# Edits to a minibinder against a Pseudobdellovibrionaceae DNA repair protein

The target is a DNA repair protein from Pseudobdellovibrionaceae.

Target sequence: MKKLALCAFAAGSLALMGCQSMIDKAKKEAKYSAYEMVGVEKRDLFKKEVKKVQSSQEDTSEAFKDALEKLQKIYAFDGGNLERQYKSLNSSYEDAQKEVASVHERVKTLETTAEDLFKEWEGEIQQISAADLRRKSSENLRATRQHYNQFHASLKKSEKSMDPVLQKLKDHVLYMKHNLNAKAIAGLKVESDKIQNDIAALIKNMNDSIAQAESFAKTID

Starting binder sequence: SEVQRRIEAGIEASERAADRVEELRRQQDEVQEAADQGDPDAQAELQRLKNQANIVRVLANHDIRKLLKAVAEAGGDPGKVARLEAIVARLDQ

Predicted starting complex, target first:
């Protein structure tokens, strides 16, 4: 009993007056840091979701670039193994399909995360009693939301064009599956030019959105 | 190193893409007058050449953006960055 109580007090006493003061300060800083980290964690989460959408568009742009190159190769067919070229194109189409689905999911998550962040931030601004600090925080929220809206508009433009282009690519892949011969493929020159232009325009839209994501990510540092 | 060889090969491929865009522009100039005068074959050829140049430009700019990231990750060699930026300027003329 006395030894157990003495060890308990000695353990508390080993946090000594100087060490106890440092331990108390560390607890306050950890608690204060956790409070700041909750706010920082939400902004870091939002920035992470912006980066994930950016990465998803990078992967999608690469998949469509690969498909475009394989379309060019099969439509410029000058011999070789047409079945192998078709299977390669079909594989690129399947990759593009998977990446488009991933973009849709990432965009939905980003939009939800942005909505939650801006709502919480606006609510926290209402808790600031100092008028000058409230005004400055409101200006920052407005500027951030405006820059997000610019990025989001660019993102939706690229996202909206993905499914129509993917469908056109699917139509070409299915036609070639059913008509895999040089004569049938040579007869599609006009359609080939049109799908290639549509894919290039989509790649450009995705690159523009990727650039907007990079710009926006810097504003939330 | 293998990373540096891949970067250098990519820069050289991007230089060739810029050469091809410039050649396609020259070909556009060759048919421009006839297309302006309403020759339908020249108008179709001009549109085809513009489309081809735009596709090459878009693909090259996509690859250059990836190359700039790779250069940054490999130490940010300012000589390689300057070469890539010069290629972009040629593509976007």
């Amino acid at each position: 009993m006395k030894k157990l109580a003495l060890c308990a007090f000695a353990a508390g006493s080993l946090a000594l007056m100087g060490c106890q003061s440092m331990i108390d300060k560390a607890k306050k800083e950890a608690k204060y840091s956790a409070y700041e980290m909750v706010g920082v964690e939400k902004r870091d989460l939002f920035k992470k979701e912006v980066k994930k959408v950016q990465s998803s568009q990078e992967d999608t742009s690469e998949a469509f670039k690969d498909a475009l190159e394989k379309l060019q190769k099969i439509y410029a067919f000058d011999g070789g193994n047409l079945e192998r070229q078709y299977k390669s194109l079909n594989s690129s189409y399947e990759d593009a399909q998977k990446e488009v689905a991933s973009v849709h999911e990432r965009v939905k998550t980003l939009e939800t995360t942005a909505e939650d962040l801006f709502k919480e931030w606006e609510g926290e601004i209402q808790q600031i009693s100092a008028a000058d600090l409230r005004r400055k925080s409101s200006e920052n929220l407005r500027a951030t939301r405006q820059h997000y809206n610019q990025f989001h508009a660019s993102l939706k433009k690229s996202e909206k064009s993905m499914d129509p282009v993917l469908q056109k690519l699917k139509d070409h892949v299915l036609y070639m599956k059913h008509n895999l011969n040089a004569k049938a493929i040579a007869g599609l020159k006009v359609e080939s030019d049109k799908i290639q232009n549509d894919i290039a325009a989509l790649i450009k839209n995705m690159n523009d959105s990727i650039a907007q994501a990079e710009s926006f990510a810097k504003t939330i540092d | 190193s293998e990373v540096q060889r891949r970067i250098e090969a990519g820069i050289e491929a991007s230089e060739r893409a810029a050469d091809r865009v410039e050649e396609l522009r020259r070909q556009q100039d060759e048919v421009q007058e006839a297309a302006d005068q309403g020759d339908p074959d020249a108008q179709a050829e001009l549109q085809r050449l513009k489309n081809q140049a735009n596709i090459v430009r878009v693909l090259a700019n996509h690859d250059i953006r990836k190359l700039l990231k790779a250069v940054a990750e490999a130490g940010g060699d300012p000589g390689k960055v300057a070469r890539l930026e010069a290629i972009v300027a040629r593509l976007d003329q």

Every structure and binding outcome described here is a computational prediction, not a measurement.

## 1. His62Tyr

His62, on the binder's second helix, hydrogen-bonds to target Ser61 and Glu62 and rests against Ser61 and Lys65. With His62Tyr, predicted binding deteriorates versus the starting design, which remains the current lead. The tyrosine reaches target Asn207 and hydrogen-bonds to Glu62 and the Glu58 backbone. The bond to target Ser61 is lost, and the new contacts may not make up for it in this setting.

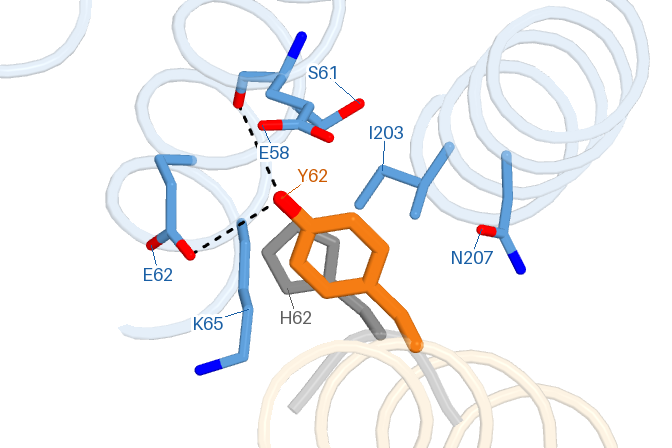
His62Tyr near target Glu58, Ser61, Glu62 and Asn207, with the old side chain gray, the new one orange and target residues blue. Here and below, any dashes link polar atoms that lie close in one sampled model; the text counts only contacts that most of the models share.

## 2. Gln4Glu, Asp63Thr and Val88Leu

Binder Asp63 forms a salt bridge with target Lys65, while binder Gln4 and Val88, on the first and third helices, make no lasting target contact. Introduced together, the edits are a predicted setback for binding. Thr63 only grazes target Lys65, and binder Val58 loses contact with target Lys204. Removing the charge pair is a plausible cause, although the other edits may contribute.

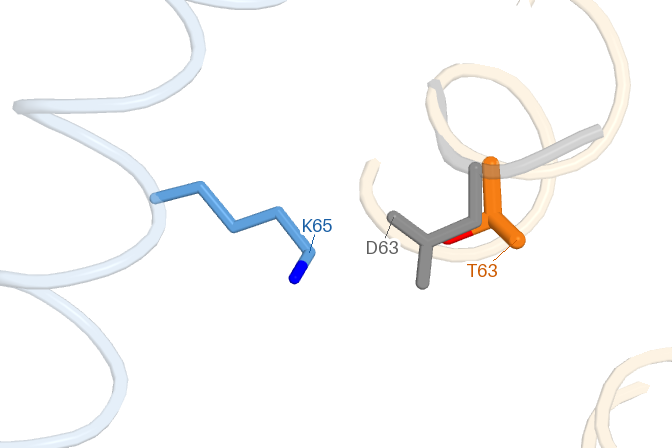
Asp63Thr beside target Lys65.

## 3. Gln32Arg, Gln37Asn and Ala74Gln

Binder Gln32 and Gln37, on the first helix, and Ala74, on the second, do not engage the target. This mutant's computed binding is on par with that of the current lead, and the edits are not kept. The new side chains also stay off the interface, which probably explains the tolerance.

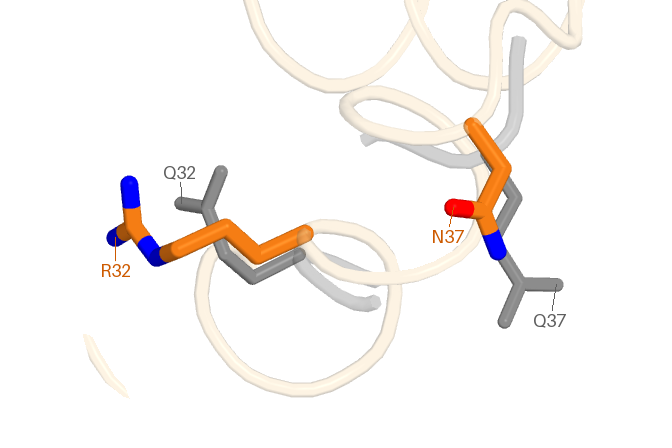
Gln32Arg and Gln37Asn, with no target residue close enough to draw.

## 4. Ile55Leu

Binder Ile55, on the second helix, lies against target Gln196. The modelled interaction of the Ile55Leu mutant loses considerable strength against the current lead. Leucine keeps target Gln196 and adds Leu68, but binder Val58 no longer meets target Lys204. Moving the side-chain branch outward may disturb the local fit even though size is unchanged.

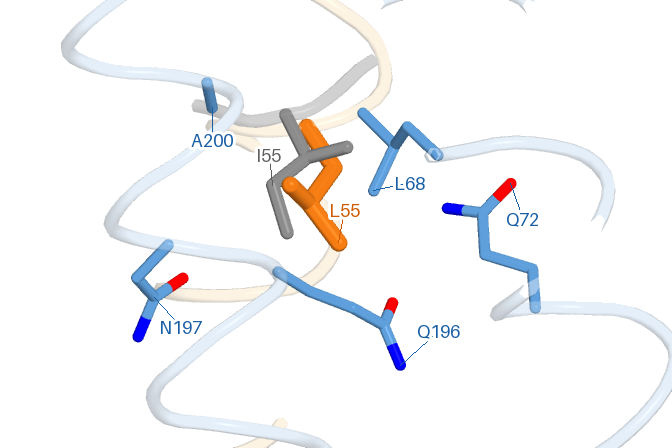
Ile55Leu near target Leu68, Gln196 and Ala200.

## 5. Arg65Gln, Lys66Arg and Lys69Arg

Binder Arg65 forms a salt bridge with target Glu58, hydrogen-bonds to Asn207 and touches Ile210. Further along the second helix, binder Lys66 and Lys69 pair with target Glu62 and Glu58, respectively. The combined change is predicted to be roughly affinity-neutral and is not carried forward.

Gln65 retains only a hydrogen bond, to the backbone of target Asn207. Both new arginines preserve the lysines' salt bridges, and Arg69 adds one to target Glu214, while binder Asp63 comes near the like-charged target Glu62. Gains and losses may cancel.

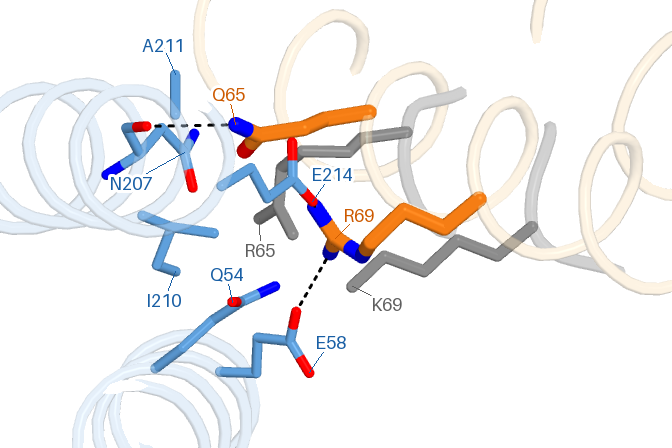
Lys69Arg and Arg65Gln near target Glu58, Asn207, Ile210 and Glu214.

## 6. Leu59Trp, His62Ser and Arg65Gln

Binder Leu59 sits against target Lys65 and Leu68. Binder His62 contacts target Ser61, Glu62 and Lys65, and binder Arg65 contacts target Glu58, Asn207 and Ile210. When introduced together, the edits severely impair predicted binding relative to the current lead. The mutant cannot be placed reliably on the target, so its contacts are unknown. Tryptophan may be too bulky and serine too short, but neither effect is isolated.

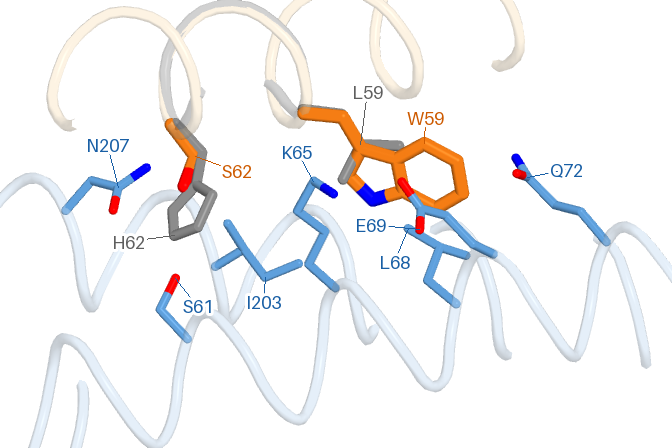
His62Ser and Leu59Trp laid onto the earlier design's pose, near target Ser61, Lys65 and Leu68.

## 7. Asn51His

Binder Asn51, earlier on the second helix, touches target Asn197. With Asn51His, computed binding falls below that of the current lead. Histidine keeps the contact and adds a hydrogen bond to the same residue, so the contacts do not explain the decline.

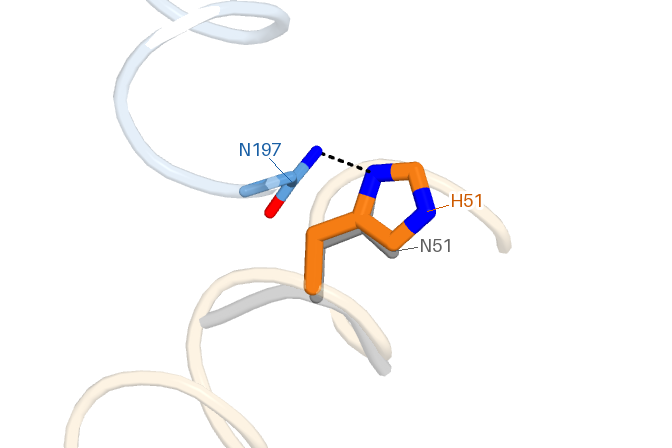
Asn51His beside target Asn197.

## 8. His62Tyr and Lys69Phe

Binder His62 contacts target Ser61, Glu62 and Lys65, and binder Lys69 pairs with target Glu58. Introduced together, these edits are a predicted improvement for binding, and the mutant becomes the current lead.

Tyr62 hydrogen-bonds to target Glu62 and to both the backbone and side chain of Glu58, and it nestles among target Ser61, Glu62, Lys65, Ile203 and Asn207. Binder Arg65 now also leans on target Asn207, while Phe69 has no persistent partner. Because His62Tyr alone is unfavorable, Lys69Phe makes the difference when tyrosine is present. Removing the lysine may free target Glu58 to accept the tyrosine's hydroxyl.

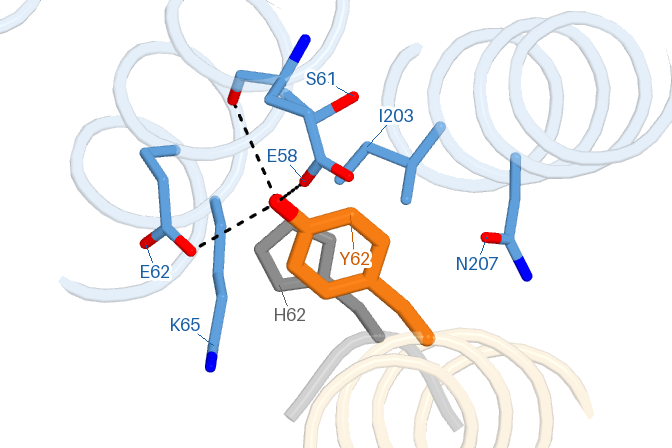
His62Tyr among target Glu58, Ser61, Glu62, Lys65, Ile203 and Asn207.

## 9. Arg48Val, Leu59Trp and Lys66Met

Binder Arg48 brushes target Asp193, binder Leu59 meets target Lys65 and Leu68, and binder Lys66 pairs with target Glu62. Relative to the current lead, the change is predicted to be strongly affinity-reducing. No dependable binding arrangement emerges. Both mutants carrying Leu59Trp behave this way, which suggests crowding, although methionine also removes a complementary charge.

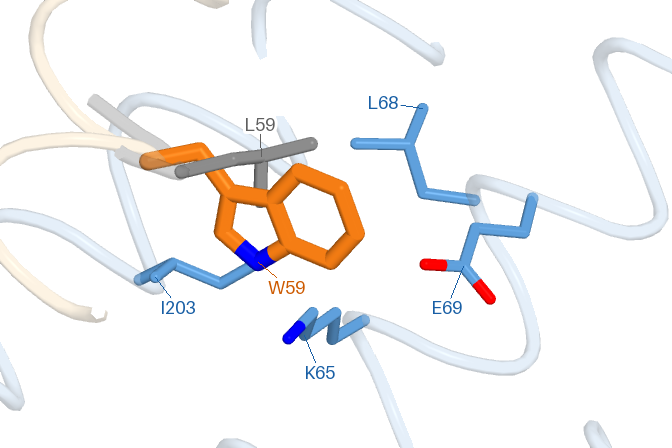
Leu59Trp laid onto the earlier design's pose, near target Lys65, Leu68 and Ile203.

## 10. Asp63Glu and Arg65Gly

Binder Asp63 pairs with target Lys65. In the current lead, binder Arg65 forms salt bridges with target Glu58 and Glu214 and contacts Asn207 and Ile210. When introduced into this binder, the edits greatly impair modelled binding and leave its placement uncertain. Glycine removes a well-connected side chain and tends to destabilize helices, making it the likelier cause, but the longer acid at position 63 is not tested separately.

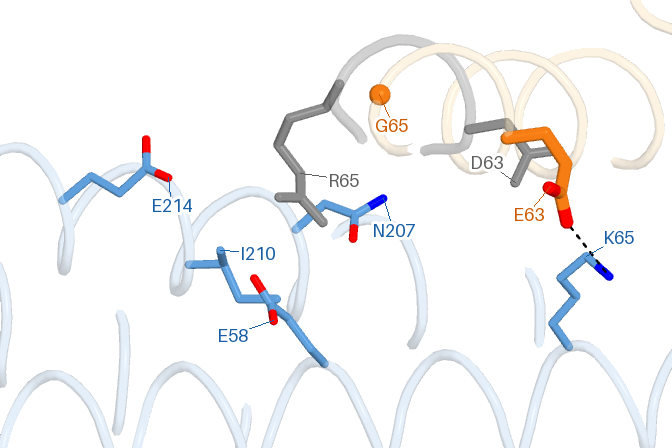
Arg65Gly and Asp63Glu near target Glu58, Lys65, Asn207, Ile210 and Glu214.

## 11. Arg48Ser, Asn61Leu and Asp92Asn

Binder Arg48 and Asn61 only graze target Asp193 and Asn207, respectively, and binder Asp92, on the third helix, is off the interface. Binding is predicted to be stronger than that of the current lead, so all three edits are kept. Ser48 and Asn92 have no stable target partner, and Leu61 remains marginal at target Asn207. The contacts do not explain the gain, though leucine's greater helix propensity could help steady the binding helix.

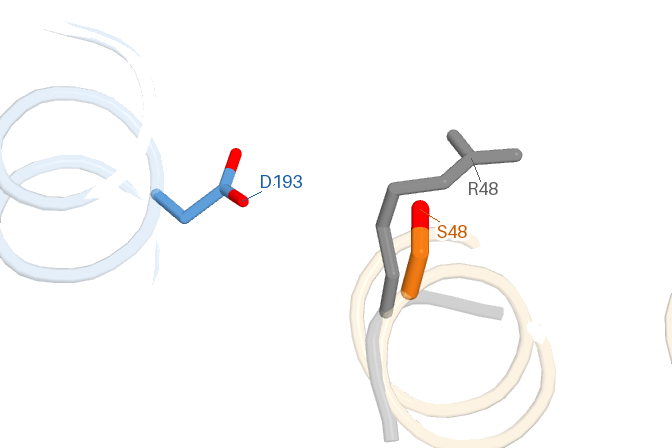
Arg48Ser beside target Asp193.

## 12. Asn51Gln and Val58Ala

Binder Asn51 now hydrogen-bonds to target Asn197, and binder Val58 fits against target Ala200, Ile203 and Lys204. Together, the edits sharply impair predicted binding compared with the current lead. Gln51 keeps the hydrogen bond, but Ala58 reaches only target Ala200, which binder Ile55 now also touches. The loss of nonpolar contact at position 58 is the more likely cause.

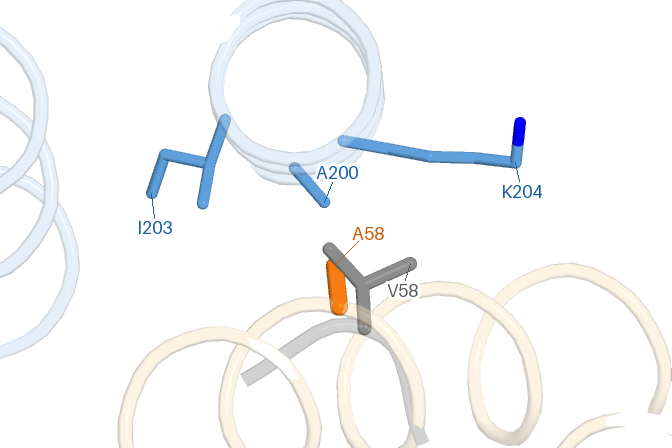
Val58Ala facing target Ala200, Ile203 and Lys204.

## 13. Ile55Val

Binder Ile55 still rests on target Gln196. With Ile55Val, computed binding deteriorates greatly versus the current lead. Valine touches target Leu68 and Gln196, and binder Ser48 and Asn54 gain hydrogen bonds to target Asp193 and Asn197, respectively. These added contacts do not account for the loss. Taken with Ile55Leu, the result suggests that this site depends on isoleucine's particular shape.

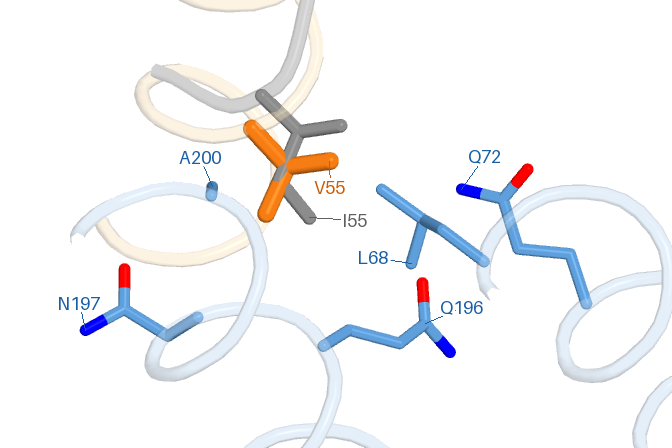
Ile55Val near target Leu68, Gln196 and Asn197.

## 14. Val56Ala

Binder Val56 lies on the second helix without consistently touching the target. Introduced into this binder, Val56Ala is a predicted improvement for binding, and the mutant becomes the current lead. Ala56 is also off the interface, but binder Phe69 now settles against target Ile210 and Glu214. Alanine favors helices more than valine does, so it may act indirectly, by stabilizing or reseating this helix.

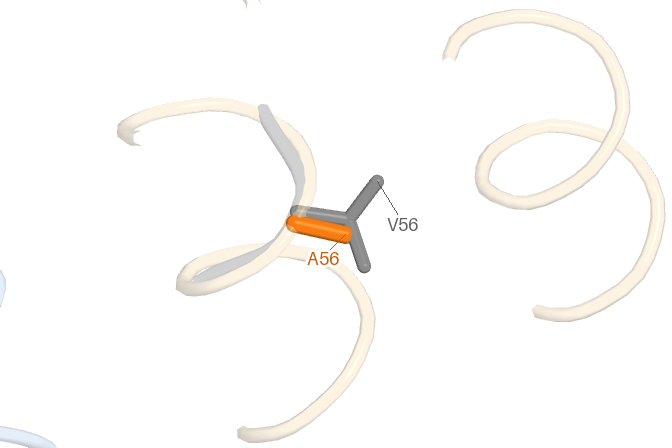
Val56Ala, with no target residue close enough to draw.

## 15. Lys66Arg and Phe69Leu

Binder Lys66 pairs with target Glu62, and binder Phe69 lies against target Ile210 and Glu214. This mutant's expected binding is much weaker than that of the current lead. Arg66 switches to target Glu58, and Leu69 keeps only target Glu214, with which binder Arg65 gains a salt bridge. Binder Tyr62 loses target Glu62, and binder Val58 loses target Ala200. Either edit could be shifting the helix, although Lys66Arg was part of the neutral fifth mutant.

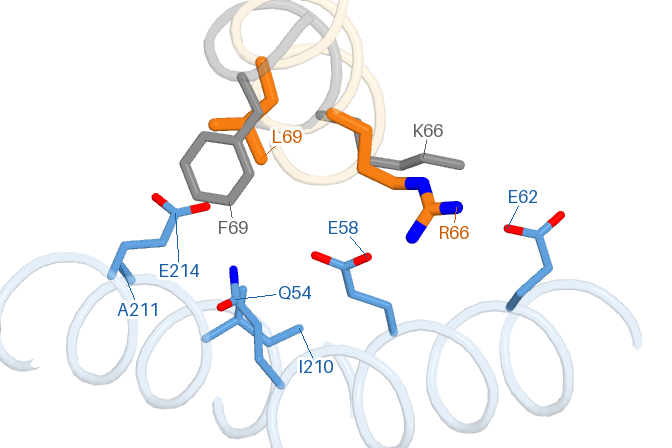
Phe69Leu and Lys66Arg near target Glu58, Glu62, Ile210 and Glu214.

## 16. Ile55Thr and Phe69Tyr

Binder Ile55 contacts target Gln196, and binder Phe69 contacts target Ile210 and Glu214. The mutant's modelled interaction loses much of its strength against the current lead, and no reliable complex is obtained. Each edit puts a hydroxyl where a nonpolar side chain met the target. The earlier sensitivity of position 55 points toward threonine, without excluding a cost from tyrosine.

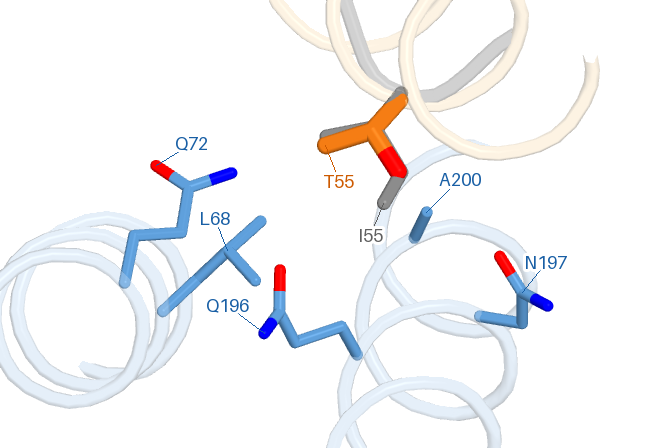
Ile55Thr laid onto the earlier design's pose, near target Leu68, Gln196 and Ala200.

## 17. Asn51His, Arg65Leu and Lys66Leu

Binder Asn51 touches target Asn197, binder Arg65 engages target Glu58, Asn207 and Ile210, and binder Lys66 pairs with target Glu62. Against the current lead, the change is predicted to be strongly affinity-reducing, and the binder's position is unresolved. Leucines cannot form salt bridges with the target's glutamates, which probably adds to the penalty seen for Asn51His alone.

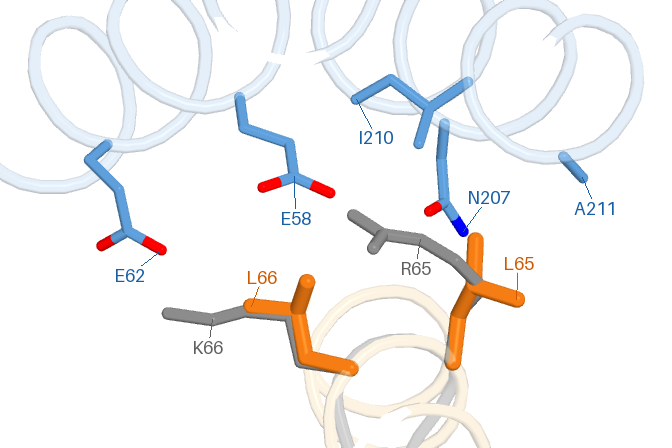
Arg65Leu and Lys66Leu laid onto the earlier design's pose, near target Glu58, Glu62, Asn207 and Ile210.

## The best design and what the target favors

The best design is mutant 14, which carries Arg48Ser, Val56Ala, Asn61Leu, His62Tyr, Lys69Phe and Asp92Asn. Its predicted binding is far better than that of the starting design, and its interface is modelled with confidence.

Final binder sequence: SEVQRRIEAGIEASERAADRVEELRRQQDEVQEAADQGDPDAQAELQSLKNQANIARVLALYDIRKLLFAVAEAGGDPGKVARLEAIVARLNQ

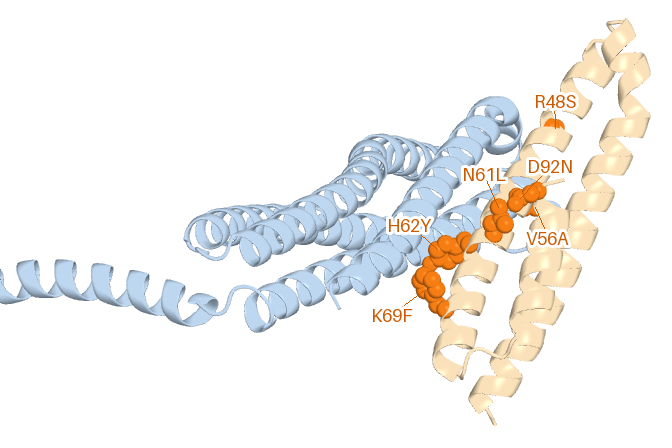
The final complex, with the target pale blue, the binder pale orange and side chains that differ from the start as orange spheres.

The predictions favor an interface carried by the binder's second helix, beginning with closely fitted side chains: Asn51 at target Asn197, Ile55 at target Gln196, Val58 at target Ala200, Ile203 and Lys204, and Leu59 at target Lys65 and Leu68. They favor tyrosine at binder position 62 when it is paired with phenylalanine at 69, and a small alanine at the noncontacting position 56. Complementary charges surround the tyrosine, with binder Asp63, Arg65 and Lys66 facing target Lys65, Glu58 and Glu62, respectively.

The predictions disfavor even conservative replacements of binder Ile55, as well as histidine at 51. Less certainly, because the edits come in combination, they argue against shrinking Val58, placing tryptophan at 59, replacing Phe69 once Tyr62 is present, and removing the charges at 63, 65 or 66 without compensation.